Mutations in a minibinder against an Actinomycetes helix-turn-helix protein

The target is a helix-turn-helix domain-containing protein from Actinomycetes, possibly a single domain of it: MSGFEKVQVGASGSTVSVEEAAHMLGIGRTLAYRLAAAGELPVPVVRIGRKLRIPAAPLRALLGLEPGEA

The starting design is an 82-residue minibinder: MSEEDKKLFKKFIKELKEAKSSSEVAKVLEEIAKEGEENEAFLPQLVHFRVLVRKSGSPENISKKDVERFIRFMERYLERNQ

Predicted starting complex, target first:
């Protein structure tokens, strides 16, 4: 059950992890974390708790995904 | 960021704003991407460019809205590194 809470936040809860964003952007995990921590990704990055999160809507807009496709 | 890098950022931003066609925009974006392949200061712009090309299919097809976002991203990056 605990693992499924992150799915709810990611897909329908408005944010994704840096790892998920890295996969979607087509870049390596290490580069994604470095750019996210520095605020140098082309999408917003926010801190929620101890984690860096990326708002899903701006990321989908950057990638050209329709609302609801993710 | 070096003074040389700052001058180059300003040059590219000016060229993007002054471009009159999608072909001119594409040319400048490709120059920015080429710089990012060898110059770490431009690596974030290279990442952004590749995402936009993947979305649009080619640099010439990148929408005006996405070009404006690219320029704003460059402006914010330059401002943070003054």
């Amino acid at each position: 059950m605990s693992g499924f809470e992150k799915v709810q936040v990611g897909a329908s809860g408005s944010t994704v992890s840096v790892e998920e964003a890295a996969h979607m952007l087509g870049i390596g995990r290490t580069l994604a974390y470095r750019l996210a921590a520095a605020g140098e990704l082309p999408v917003p990055v926010v801190r929620i708790g101890r984690k860096l999160r990326i708002p899903a809507a701006p990321l989908r807009a950057l990638l050209g995904l329709e609302p609801g496709e993710a | 960021m070096s003074e040389e890098d700052k001058k180059l950022f300003k040059k590219f931003i000016k060229e993007l704003k002054e471009a009159k066609s999608s072909s001119e925009v594409a040319k400048v974006l490709e120059e920015i991407a080429k710089e990012g392949e060898e110059n770490e200061a431009f690596l974030p712009q290279l990442v952004h460019f590749r995402v936009l090309v993947r979305k649009s299919g080619s640099p010439e097809n990148i929408s005006k809205k996405d070009v404006e976002r690219f320029i704003r991203f460059m402006e914010r990056y330059l401002e943070r590194n003054q």

The site on the target comprises helical residues Met24, Leu25, Leu31, Arg34, Leu35, Ala38 and Ala61 to Leu63, with loop residues Gly26, Ile27, Glu40 to Pro42 and Gly64. The binder meets this largely nonpolar surface mainly through its helices 3 and 4. All structures and binding changes described here are computed, not measured in the lab. Each variant is made from, and compared with, the best design so far, called the parent sequence.

The first variant combines Pro59Ala, in a binder loop with no steady target contact, and Arg80Lys, in helix 4, where the arginine hydrogen bonds to the backbone of target Ala38. Predicted affinity rises, and both mutations are carried forward. Lys80 keeps the hydrogen bond and Ala59 stays off the target, so the contacts do not explain the gain.

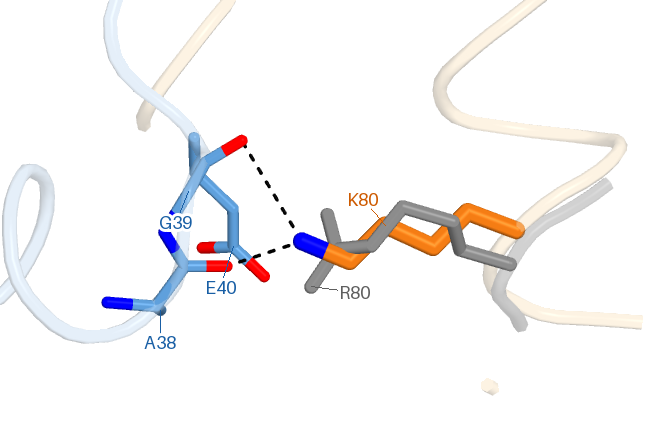
Arg80Lys beside target Ala38, Gly39 and Glu40, with the old side chain in gray, the new one in orange and target residues in blue. Only one of the repeated predictions is pictured each time, with dashes for its possible hydrogen bonds; the discussion ignores those that don't recur across predictions.

Val51Ala shortens a helix 3 side chain that rests against target Leu25 and Leu62. This variant scores far above the parent sequence and replaces it. Ala51 retains only the Leu62 contact, but the binder's neighboring Leu52 now reaches Leu62 as well. Valine is branched close to the backbone, and the smaller alanine probably lets the helix settle more closely against the target.

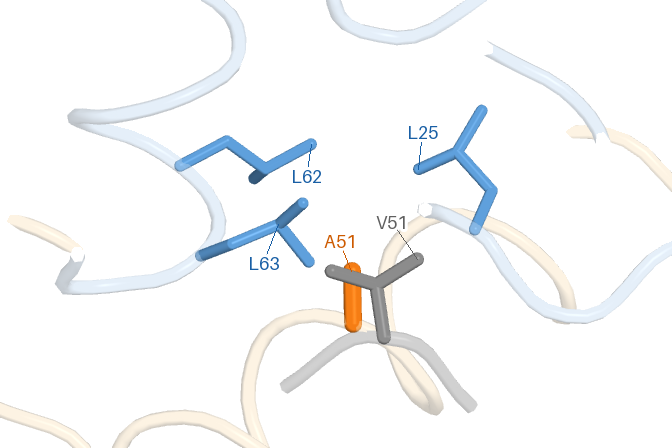
Val51Ala with target Leu25, Leu62 and Leu63.

Arg54Val, Tyr77Asn and Lys80Asp are tested together. In the parent sequence, Arg54 hydrogen bonds to the backbone of target Met24 and Leu25, Tyr77 lies against target Glu40, and Lys80 bonds to the Ala38 backbone. Predicted affinity falls sharply, and the variant is discarded. It has no reliable modelled placement on the target. Valine and aspartate cannot donate the side-chain hydrogen bonds, asparagine offers less packing surface than tyrosine, and Asp80 may repel target Glu40, but these effects cannot be separated.

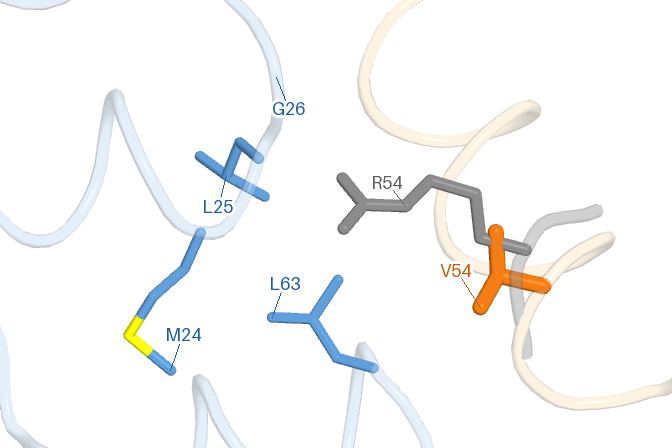
Arg54Val with target Met24, Leu25, Gly26 and Leu63.

The next variant pairs Val47Met with Phe73Tyr. Val47 contacts target Ile27, while the Phe73 ring covers target Glu40, Leu41 and Pro42. The pair scores far below the parent sequence and is dropped, with the binding mode left uncertain. The longer methionine may crowd the interface, or the tyrosine hydroxyl may be buried without a partner.

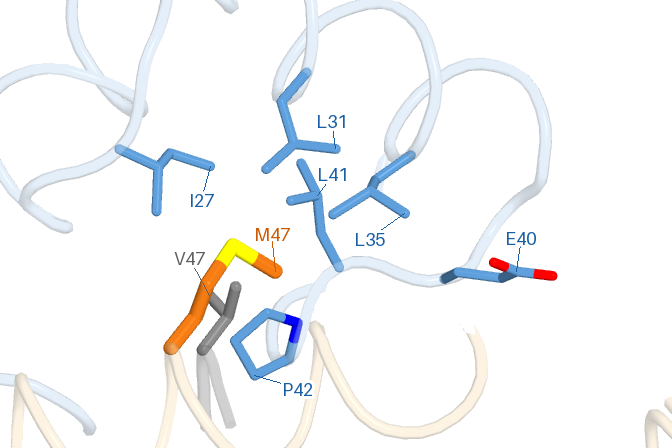
Val47Met with target Ile27, Leu31, Leu35, Glu40, Leu41 and Pro42.

Phe9Leu and Glu38Arg alter binder positions without steady target contacts, and the accompanying Arg54Lys alters the residue bonded to the backbone of target Met24 and Leu25. Predicted affinity rises, and all three enter the parent sequence. Lys54 bonds to Met24 alone, binder Leu43 loosens its contact with target Leu31, and Leu9 and Arg38 remain off the target. These changes offer no clear reason for the gain, although lysine is evidently an acceptable donor at position 54.

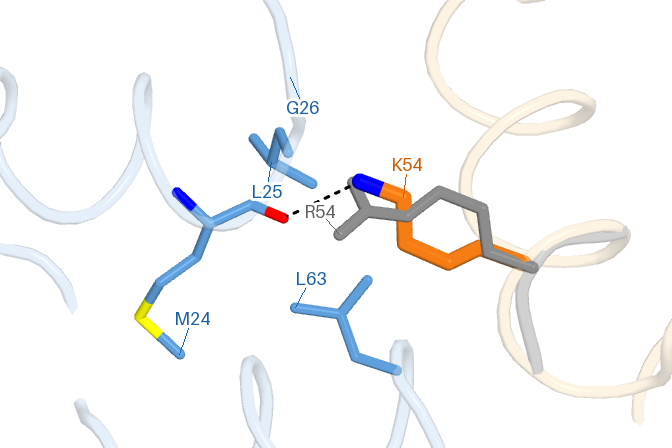
Arg54Lys with target Met24, Leu25, Gly26 and Leu63.

Glu30Ala and Ile32Val, in helix 2 and off the interface, are combined with Leu43Ile, whose leucine only grazes target Leu31 and Arg34. The variant scores level with the parent sequence, which is retained. Ile43 does pack against Leu31, so restoring this contact brings no net benefit in this combination.

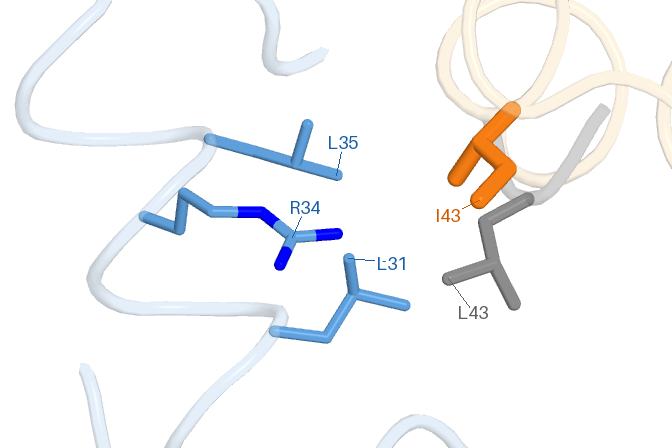
Leu43Ile with target Leu31, Arg34 and Leu35.

Lys10Arg and Lys11Arg in helix 1 are joined by Ser58Ala in a loop, all at positions with no lasting target contact. Predicted affinity is essentially unchanged, and none is kept. The new residues also stay clear of the target, and the arginines preserve the original charge.

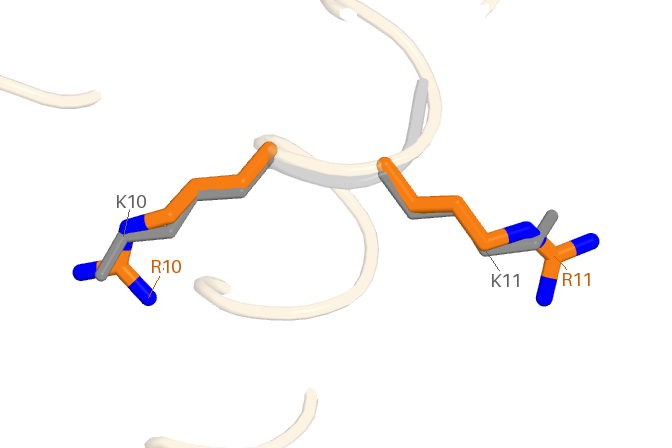
Lys10Arg and Lys11Arg, with no target residue near enough to draw.

Another variant carries His48Asn, Lys55Val and Asn81Arg. His48 sits against target Pro42, and Asn81 brushes target Glu40. Lys55 hydrogen bonds to the backbone of target Ala61 and lies along Leu63 and Gly64. Predicted affinity falls steeply, the complex cannot be modelled with confidence, and the mutations are set aside. Valine lacks both the reach and the amino group of lysine, and asparagine has no ring to lay against proline. Either loss could be responsible, and an effect of Arg81 is not excluded.

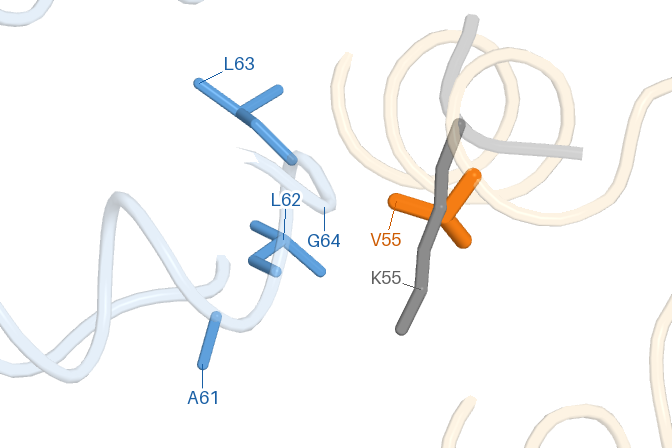
Lys55Val with target Ala61, Leu62, Leu63 and Gly64.

Lys10Arg is then tested alone, at a helix 1 position away from the target. It scores about the same as the parent sequence and is not adopted. Arg10 gains no contact, as expected of a conservative exchange this far from the site.

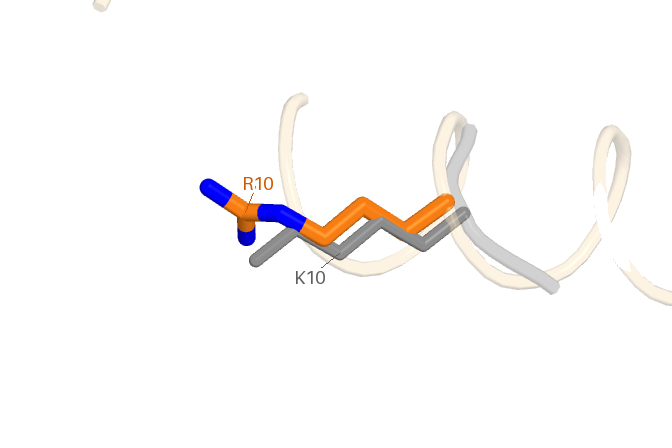
Lys10Arg, with no target residue in range.

Val47Ala and Lys55Asn shorten the binder residue touching target Ile27 and the one spanning target Ala61, Leu63 and Gly64. The result scores far below the parent sequence and is not kept. No dependable bound arrangement emerges. Alanine may leave a gap beside Ile27, and asparagine, although a hydrogen bond donor, may be too short to reach Ala61. Both positions have now been changed in two strongly disfavored variants, but never singly.

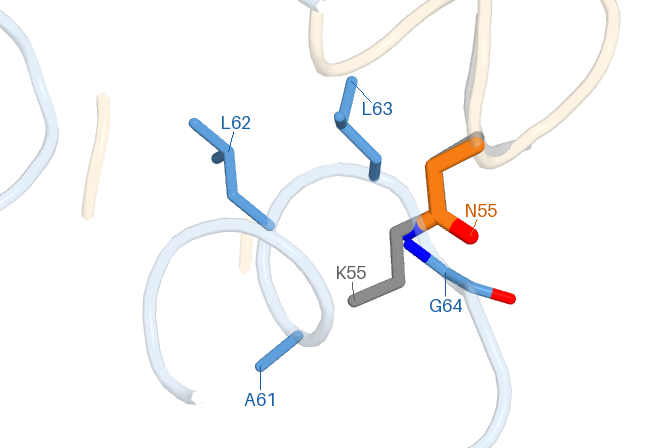
Lys55Asn with target Ala61, Leu62, Leu63 and Gly64.

Ser58Ala and Glu60Gly change binder loop residues that make no steady contact with the target. Predicted affinity holds level, so the parent sequence stands. Neither replacement engages the target, and the loop appears to tolerate losing these polar groups.

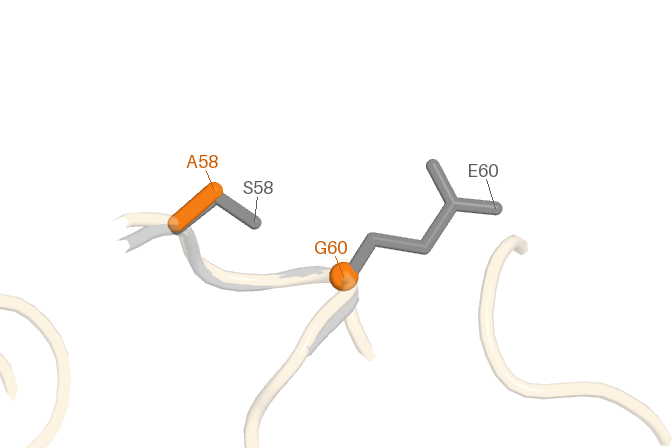
Ser58Ala and Glu60Gly, with the old binder superposed on the new pose and no target residue nearby.

Lys14Arg exchanges one basic residue for another in helix 1, outside the interface. The variant scores on a par with the parent sequence and goes no further. Arg14 likewise finds no partner on the target.

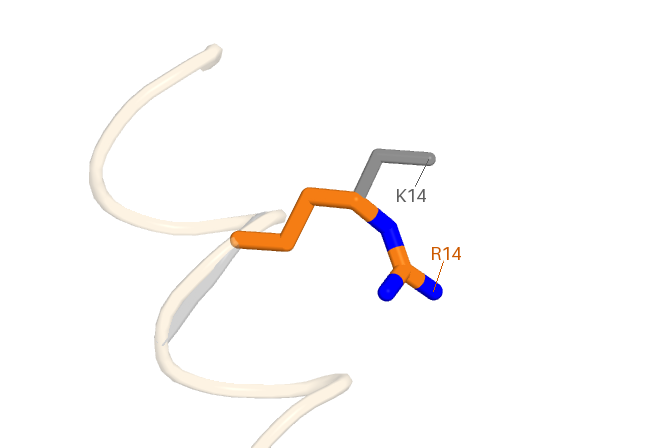
Lys14Arg, with the old binder superposed on the new pose and no target residue in range.

Ser21Thr, in a loop, is combined with Glu30Ala and Glu35Ala in helix 2, none at a contact position. Predicted affinity barely moves, and the parent sequence is retained. No new contacts form at these positions, and removing two negative charges away from the site seems to matter little.

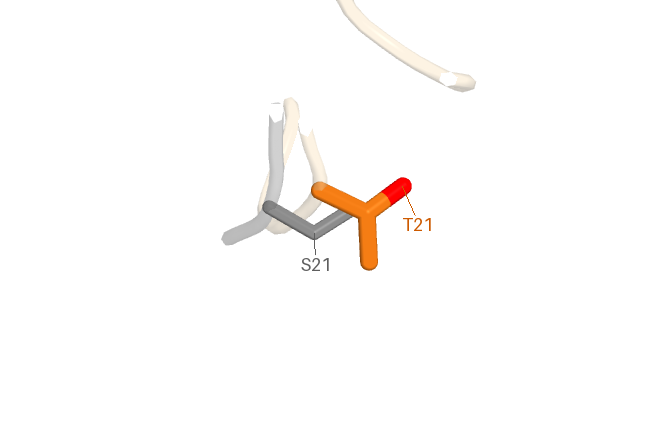
Ser21Thr, with no target residue close enough to show.

Leu43Trp, Val47Tyr and Lys80Met are introduced together. Leu43 lightly touches target Leu31 and Arg34, and Val47 meets target Ile27. Lys80, besides bonding to the Ala38 backbone, forms a salt bridge with target Glu40 in the current parent sequence. A large fall in predicted affinity follows, and the variant is rejected. Its position on the target is unresolved. Two bulky aromatics may hold helix 3 away from the surface, and methionine can make neither of the polar interactions of Lys80.

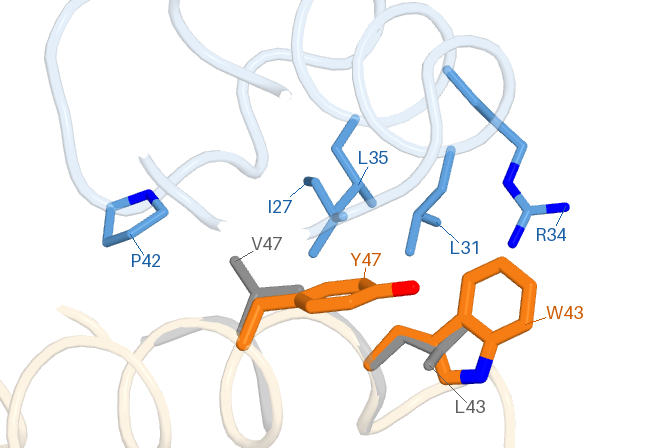
Val47Tyr and Leu43Trp, superposed on the parent's pose, with target Ile27, Leu31, Arg34, Leu35 and Pro42.

Lys10Arg and Ser58Ala, both at binder positions off the interface, are next tried as a pair. They score about even with the parent sequence and are left out. Neither gains a contact, in agreement with the earlier variants containing them.

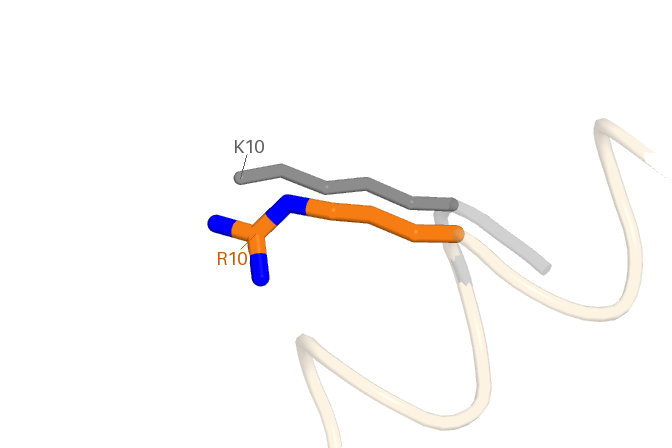
Lys10Arg, with no target residue within drawing distance.

Ser23Lys and Lys34Arg change helix 2 residues that have no steady hold on the target. Predicted affinity stays much the same, and neither is carried forward. The new side chains make no contact either, which probably explains why the added positive charge has so little effect.

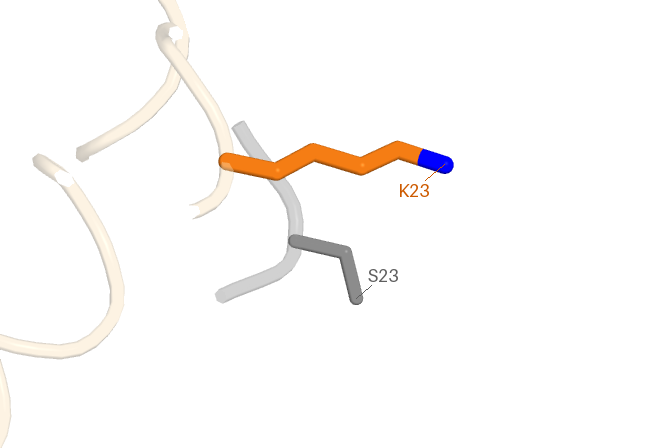
Ser23Lys, with no target residue nearby.

The best design carries Phe9Leu, Glu38Arg, Val51Ala, Arg54Lys, Pro59Ala and Arg80Lys. It scores far above the starting design, and its interface is predicted with confidence. Its sequence is: MSEEDKKLLKKFIKELKEAKSSSEVAKVLEEIAKEGERNEAFLPQLVHFRALVKKSGSAENISKKDVERFIRFMERYLEKNQ

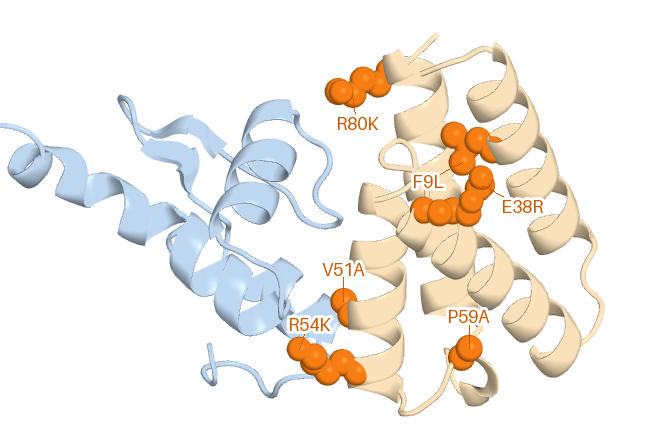
The final complex, with the target in pale blue, the binder in pale orange and side chains that differ from the start as orange spheres.

Against this target, the predictions favor a closely fitting helix 3. The clearest preference, and the only gain traced to a single mutation, is for a small residue at binder position 51, where alanine and the adjacent Leu52 both meet target Leu62. The favored packing also includes a medium-sized nonpolar Val47 against target Ile27, the His48 ring against Pro42, the Phe73 ring over Glu40 to Pro42, and Pro44 and Tyr77 against target Glu40.

Around this packing, the predictions favor long, basic side chains that donate hydrogen bonds to the target backbone: binder Lys54 to Met24, Lys55 to Ala61, and Lys80 to Ala38, the last also pairing with target Glu40. They disfavor variants that replace these with short, nonpolar or acidic residues, resize Val47, put tryptophan at 43, or alter the rings at 48, 73 and 77, although each of those changes was tested only in combination. Variants that change only positions away from the interface leave predicted affinity about where it was.